The target is the head completion nuclease from Vellamovirus: MYFCDMNTSIVEWGSEEVIIPYRCPTDGRVHRYYPDFYIKVVSKSGMVSKYLIEVKPKKQTQAPNEKPKRKTASWRREVLTYAKNRAKWSAAEDFCEDRQMKFLILTEEHLGV

The starting antibody Fv, numbered sequentially along each chain: VH: EVQLVESGGGLVKPGGSLKLSCAASGFKVDKRDMSWVRQTPEKRLEWVAMILPDWIFQYYPDSVKGRFTISRDNAKNTLYLQMSSLRSEDTAMYYCARESPGPFLKYWGQGTLVTVSA VL: DIQMTQSPASQSASLGESVTITCLASQTEDDDIAWYQQKPGKSPQLLIYAADNRRDGVPSRFSGSGSGTKFSFKISSLQAEDFVSYYCQQGYRFPETFGGGTKLEIK

Structure prediction before any mutation:
């Protein structure tokens, strides 16, 4: 919502209205993913841009250490979380390719917090 | 434009090994679900391996598990299938493919032929 | 494993006719069935995904339908280039599996 309020060119948006199937690495089965936002914007020049947006903590966008000193339970959970997010984001990017959209991940740094 | 080009097929004796390559362009192999699918001489299509966009998760059917290994080299943007303990029933045209959500195989290479014969 | 039973294995038809190809899944499935066309000497090419969605650039004479365990693929007004092979596929449950194929032959 903060991003939407700062962009006076926003002409269309939705919250959790897009459904994307993805293959979940934990069980190998197809699950459903609902990106946080869909936004359509028009620039001052009239150029139309469409975005599919996920909001995530920066920590969850970063790959875990591939070769830790110990493979702790905490490290294993971090790896699985990252793998699941990579699968979702890959599916979202593929969805956007067919629809002339761009997938964006916004973190606390992008949102000014 | 997305392109997939397989190589490394050939004639091999039972019990032998072979490594297939799939050079990708137009996208990054570490950002998509990638699969190997084979077509037997009887024209049956069989999925044989998948690798997800992470470093831990690869999947195989029981028919090839323990004998085939899918891997990738992200710097070369190339997918691999290492095959070992080959059997005559592994004779097939081997395709690499990029999976799309849903799932379905949106892009296919042209294939590389593997023949396992005494 | 989900078995995909595709029928018929072969079908003869004339130009301008319509044909229907059927896939039966051994367990109830969502709409995650795909249909592929394969021309001789070429790799399979995706035509239909999610049971009834045509890929961009696929002629409207190709259509898909179905849910649960029964899925259908129809070609209306057959053209000469349509007399090739067709496959169905499910992939949301491992292992991914294909139907046995249907070869369409001109009568």
């Amino acid at each position: 919502m903060y991003f939407c309020d700062m962009n006076t060119s926003i002409v269309e948006w939705g919250s959790e209205e897009v459904i994307i199937p993805y293959r979940c690495p934990t069980d190998g089965r197809v699950h459903r993913y609902y990106p946080d936002f869909y936004i359509k914007v028009v620039s001052k020049s009239g150029m139309v841009s469409k975005y599919l947006i996920e909001v995530k903590p920066k920590k969850q966008t970063q790959a875990p250490n591939e070769k830790p000193k110990r493979k702790t339970a905490s490290w294993r959970r971090e790896v699985l979380t990252y793998a699941k997010n990579r699968a979702k984001w890959s599916a979202a990017e593929d969805f956007c390719e067919d629809r002339q959209m761009k997938f964006l991940i916004l973190t606390e740094e992008h949102l000014g917090v | 434009e997305v392109q997939l080009v397989e190589s490394g097929g050939g004639l091999v004796k039972p019990g032998g090994s072979l490594k297939l390559s799939c050079a990708a362009s137009g996208f990054k192999v570490d950002k998509r679900d990638m699969s190997w699918v084979r077509q037997t001489p009887e024209k049956r299509l069989e999925w044989v391996a998948m690798i997800l966009p992470d470093w831990i998760f690869q999947y195989y059917p029981d028919s090839v598990k323990g004998r085939f290994t899918i891997s990738r080299d992200n710097a070369k943007n190339t997918l691999y299938l290492q095959m070992s303990s080959l059997r005559s029933e592994d004779t097939a045209m081997y395709y690499c493919a990029r999976e799309s959500p849903g799932p379905f195989l949106k892009y296919w290479g042209q294939g590389t032929l593997v023949t396992v014969s005494a | 494993d989900i078995q995909m039973t595709q029928s018929p294995a072969s079908q003869s038809a004339s130009l301008g006719e319509s044909v229907t190809i059927t896939c039966l899944a051994s367990q109830t499935e969502d709409d995650d069935i795909a249909w592929y066309q394969q021309k001789p000497g070429k790799s399979p090419q995706l035509l239909i995904y999610a049971a009834d969605n045509r890929r961009d650039g696929v002629p409207s004479r190709f259509s898909g339908s179905g849910s649960g365990t029964k899925f259908s693929f129809k070609i209306s007004s057959l053209q000469a280039e349509d007399f090739v092979s067709y496959y169905c596929q499910q992939g949301y449950r491992f292992p991914e599996t294909f139907g046995g194929g249907t070869k369409l032959e001109i009568k």

All structures and effects described here are model predictions, and none has been tested by experiment.

The first mutant, VL E96G, ranks worse than the starting design, which remains the template. In CDR-L3, the glutamate forms a salt bridge with target R23. Glycine has no side chain to pair with that arginine, and the mutant cannot be placed on the target with confidence. The missing counter-charge is a likely cause, although a more flexible loop could also contribute.

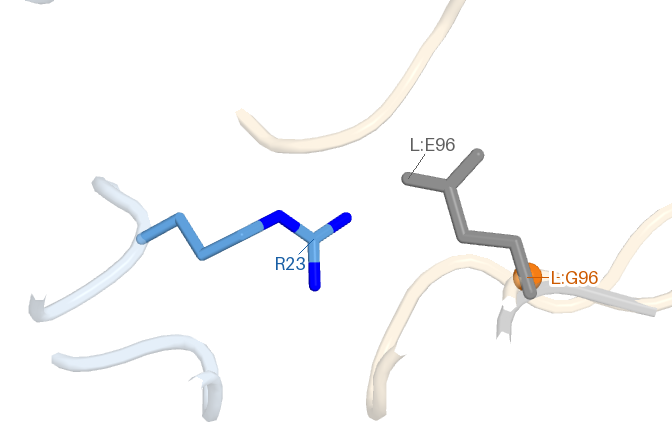
VL E96G beside target R23, with the old side chain in gray, the new one in orange and target residues in blue. In every panel, a dashed line is a polar contact in that particular model; only those that persist from model to model count as bonds in the text.

VL G91T, in the same loop, is predicted to be harmful. The template's glycine hydrogen-bonds to target R23 through its backbone, whereas the mutant has no reliable docking arrangement. Threonine keeps the same backbone groups, so the difficulty may be that its branched side chain crowds the site or disfavors the conformation that presents them.

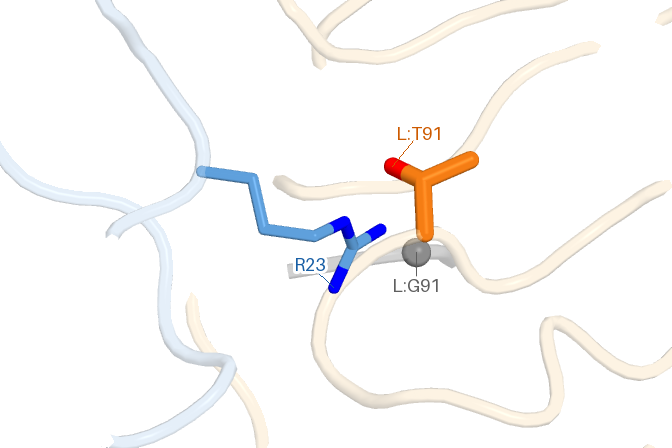
VL G91T with target R23.

With VH S100R, predicted affinity falls. This CDR-H3 serine hydrogen-bonds to D94 on a target helix. An arginine might seem a natural partner for the aspartate, but no dependable model of the complex emerges. A short hydroxyl side chain probably fits where a long one cannot, even when the charge is complementary.

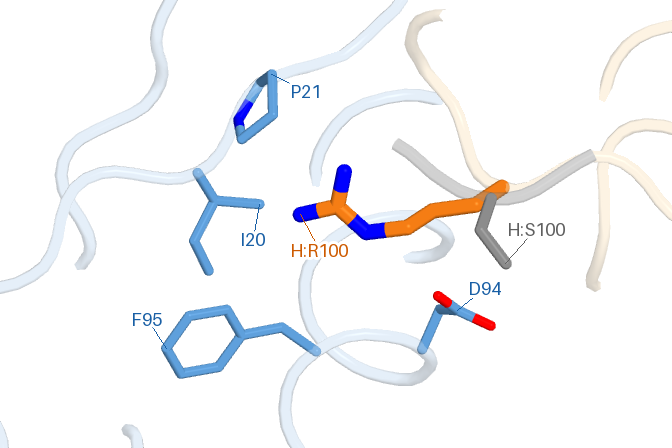
VH S100R near target I20, P21, D94 and F95.

At the next position, VH P101F ranks lower than the template. The proline rests against target P21, A91 and D94, where a strand meets the helix. With phenylalanine the binding mode becomes uncertain. The aromatic ring may be too large for this spot, and CDR-H3 also gives up the backbone restraint that proline provides.

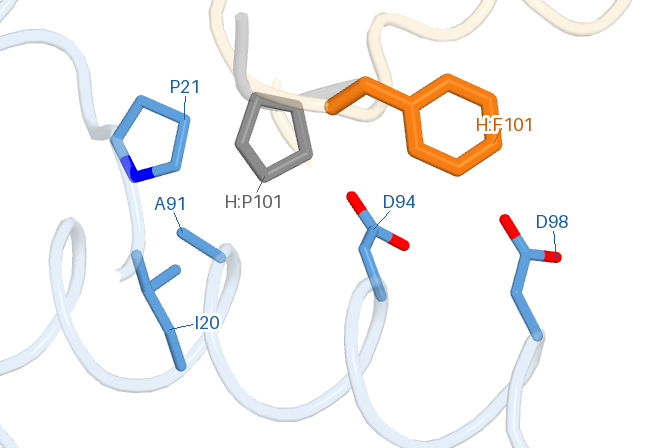
VH P101F among target I20, P21, A91, D94 and D98.

The double mutant VH R98H/P101E ranks far worse. In the template, VH R98 forms salt bridges with target D94 and E97, while VH P101 packs beside the same aspartate. Histidine is shorter and mostly neutral, and glutamate brings negative charge toward an already acidic surface. Either could explain why the model cannot settle on a complex, and their effects cannot be separated.

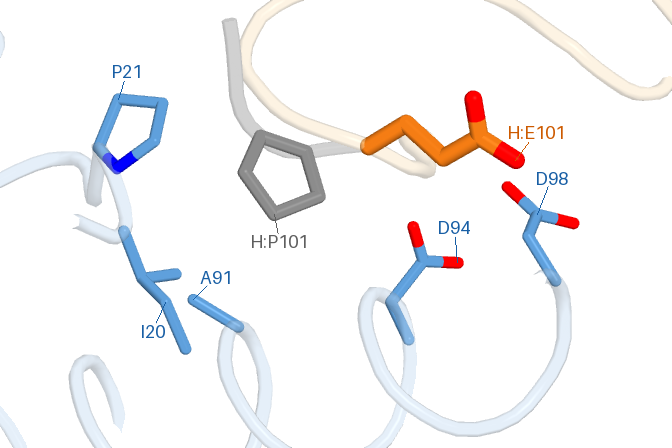
VH P101E, laid onto the template's pose, with target I20, P21, A91, D94 and D98.

For VH I56G/K106Q, the modelled interface deteriorates sharply. VH I56 in CDR-H2 lies against target V79, and VH K106 in CDR-H3 pairs with target D98. The changes remove a hydrophobic side chain from one site and a positive charge from another, and no trustworthy placement results. Both losses plausibly matter, but neither is tested alone.

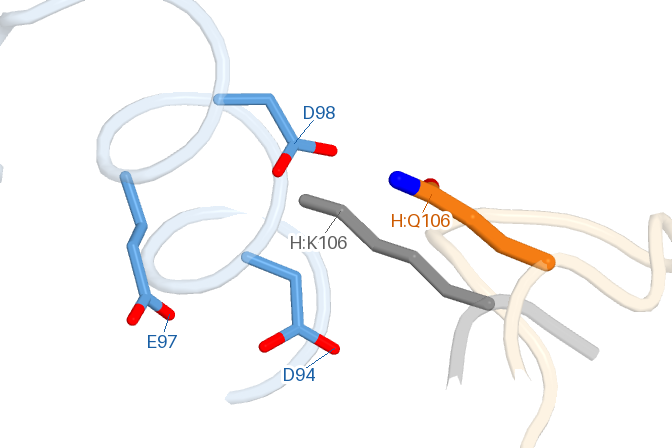
VH K106Q facing target D94, E97 and D98.

VL G91Y also ranks below the template. As with threonine, the docking is too uncertain to show whether the backbone hydrogen bond to target R23 survives. The similar result with two quite different side chains suggests that this position needs glycine's small size or its conformational freedom.

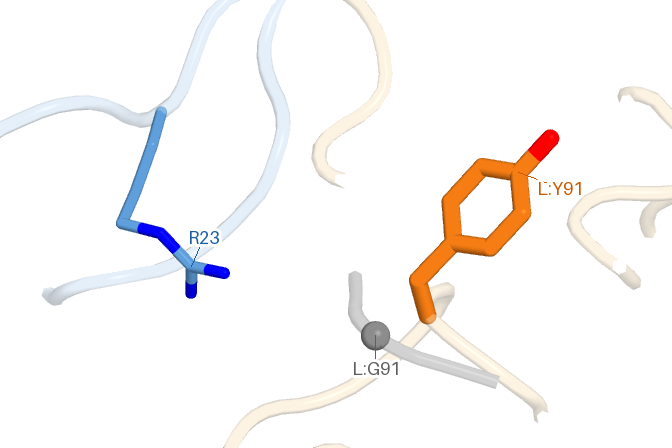
VL G91Y with target R23.

Predicted affinity drops steeply with VH S100Q. Glutamine could in principle replace the serine's hydrogen bond to target D94, yet the mutant finds no well-defined position on the target. Taken with the arginine result, this points to length as the problem: the site appears to need a donor close to the backbone.

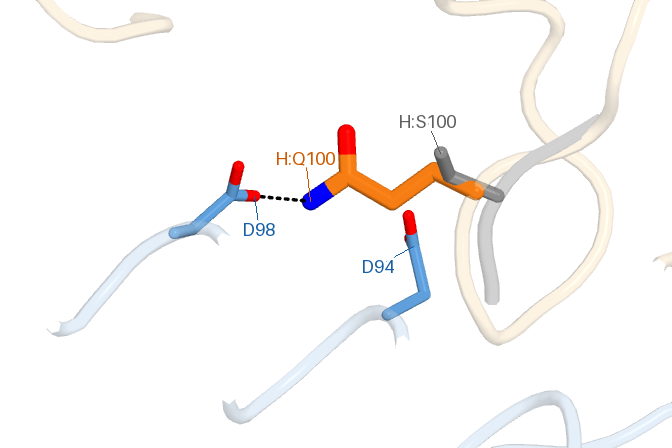
VH S100Q near target D94 and D98.

VH P53Q is predicted to be harmful. This CDR-H2 proline packs against target R86 and hydrogen-bonds to it through its backbone. The glutamine mutant yields no convincing complex. Proline probably holds the turn in a shape that supports both contacts, which a flexible polar residue would do less well.

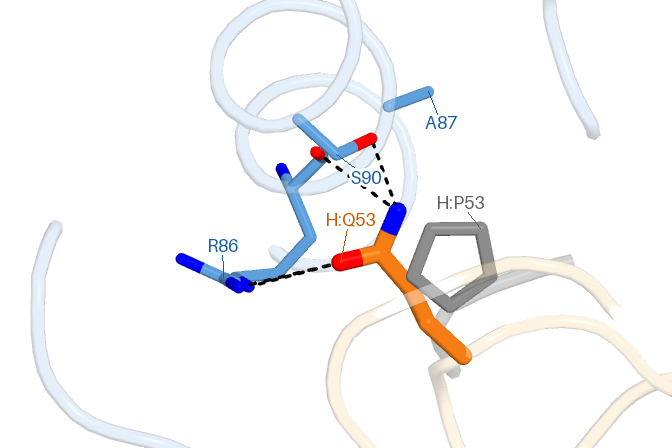
VH P53Q beside target R86, A87 and S90.

Its neighbor's mutant, VH L52E, ranks much lower than the template. The leucine covers target P25, a nonpolar contact poorly suited to a carboxylate. Although target R23 is nearby, the model gives no reliable arrangement in which the glutamate could use it. The cost of burying a charge is a reasonable explanation.

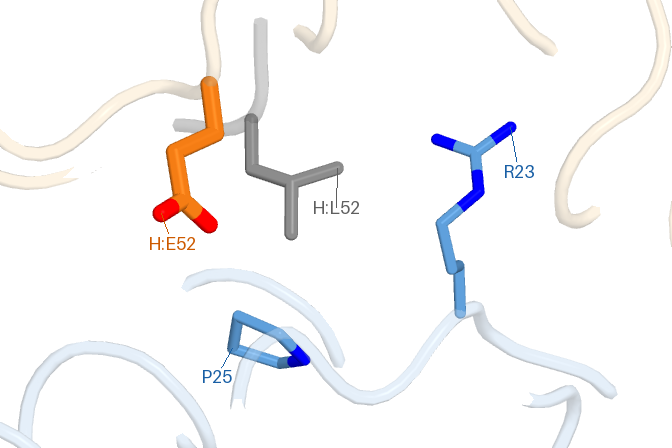
VH L52E with target R23 and P25.

With VH G102L, the modelled interface deteriorates. The glycine sits between two CDR-H3 prolines and only grazes target P21. Leucine might be expected to add packing, but the antibody's placement becomes doubtful. The slight original contact does little to explain this, and the loop may need glycine in order to turn.

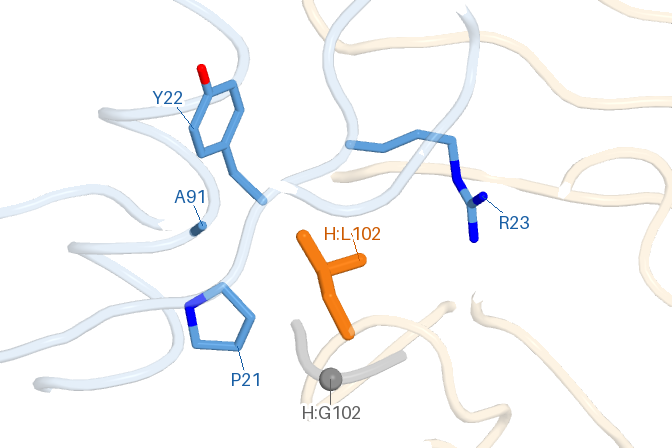
VH G102L near target P21, Y22, R23 and A91.

VL F94D ranks worse, leaving the starting design as the template. The CDR-L3 phenylalanine lies against target R23. Aspartate offers that arginine an opposite charge but gives up the nonpolar surface, and the resulting complex is poorly defined. This position seems to serve R23 better through packing than through charge.

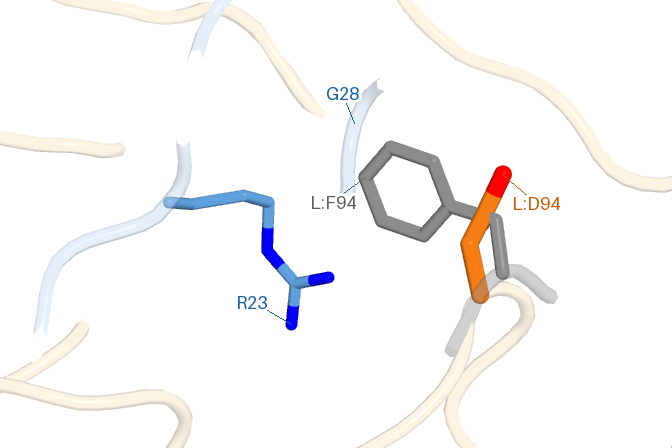
VL F94D with target R23 and G28.

VL D32W is predicted to be helpful and becomes the new template. The CDR-L1 aspartate makes no consistent contact with the target, whereas tryptophan reaches target P21 and V30. Both are nonpolar strand residues already touched by CDR-H3. The broad indole ring probably helps by extending that hydrophobic patch without sacrificing an existing contact.

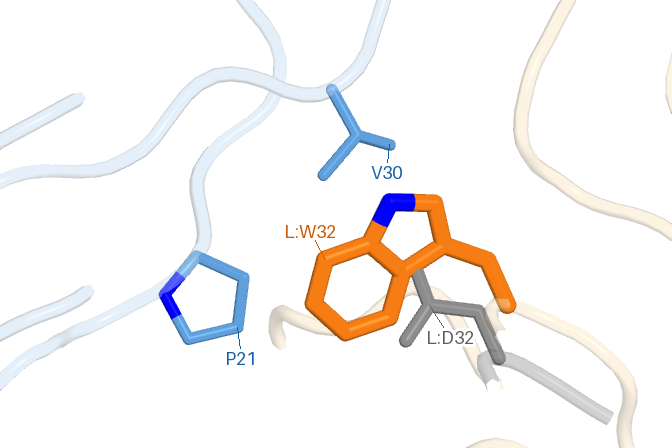
VL D32W with target P21 and V30.

On this template, VH L52F raises predicted affinity and is carried forward. Leucine packs only against target P25, while phenylalanine spans target R23, C24 and P25. Nearby residues gain packing too: VH F57 against target T26, and VH Y59 against target P25 and G28. Together with the glutamate result, this suggests a site that favors nonpolar surface and has room for a larger ring.

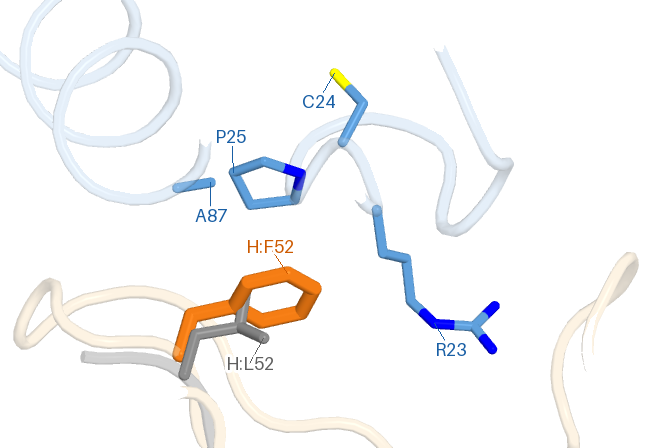
VH L52F beside target R23, C24, P25 and A87.

The modelled interface improves with VH K31D/VL F94L, and both changes are kept. In CDR-H1, the lysine places a positive charge near target R86. Aspartate turns that repulsion into a salt bridge and retains the backbone hydrogen bond to target S90, though it now lies near the like-charged target E93. VL F94 only brushes target R23 and G28 in this template. Leucine packs against both and makes a backbone-to-backbone hydrogen bond with G28, while preserving the nonpolar character that VL F94D removed.

Elsewhere, VH K106 gains a salt bridge with target E97, VL D30 gains one with target R32, and VL R93 packs against target R29. Packing is lost between VH R32 and target E93, and between VH P103 and target R23. Both changes make chemical sense, but neither can be credited individually.

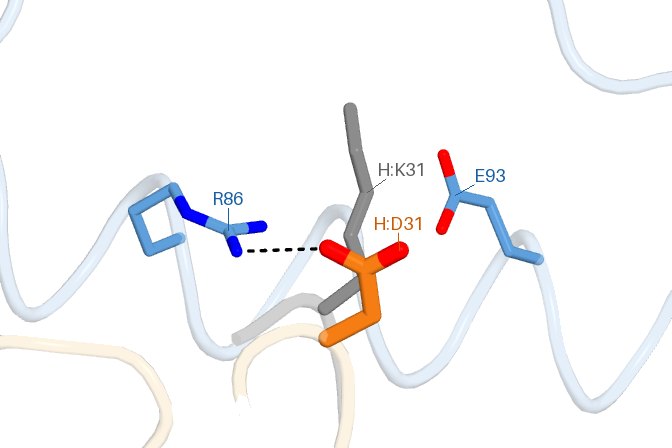
VH K31D with target R86 and E93.

The best design carries VH K31D/L52F and VL D32W/F94L, has a confidently modelled interface, and ranks far better than the start: VH: EVQLVESGGGLVKPGGSLKLSCAASGFKVDDRDMSWVRQTPEKRLEWVAMIFPDWIFQYYPDSVKGRFTISRDNAKNTLYLQMSSLRSEDTAMYYCARESPGPFLKYWGQGTLVTVSA VL: DIQMTQSPASQSASLGESVTITCLASQTEDDWIAWYQQKPGKSPQLLIYAADNRRDGVPSRFSGSGSGTKFSFKISSLQAEDFVSYYCQQGYRLPETFGGGTKLEIK

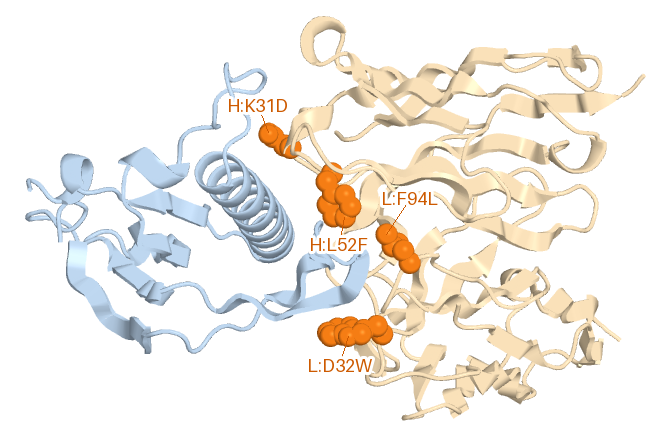
The final complex, with the target in pale blue, the binder in pale orange and side chains that differ from the start as orange spheres.

The predictions favor a binder that matches charge locally. The target's acidic helix face, E93, D94, E97 and D98, is met by positive side chains at VH R32, R98 and K106, with the short hydroxyl of VH S100 at D94. Target R23 pairs with VL E96 and the backbone of VL G91. Target R86 is met by VH P53 and an aspartate at VH 31, although the evidence for that aspartate comes only from a double mutant.

Bulk is favored where it can lie over nonpolar surface: tryptophan at VL 32 on target P21 and V30, and phenylalanine at VH 52 across target R23 to P25. Leucine at VL 94 packs beside target R23 and G28, while VH W55, I56 and F57 cover the helix around target V79, L80 and A83. The models argue against acidic residues at VH 52 or VL 94, long side chains at VH 100, and removing the charge at VL 96. They also favor keeping VH P53, VH P101, VH G102 and VL G91, which probably shape the loops that present these contacts.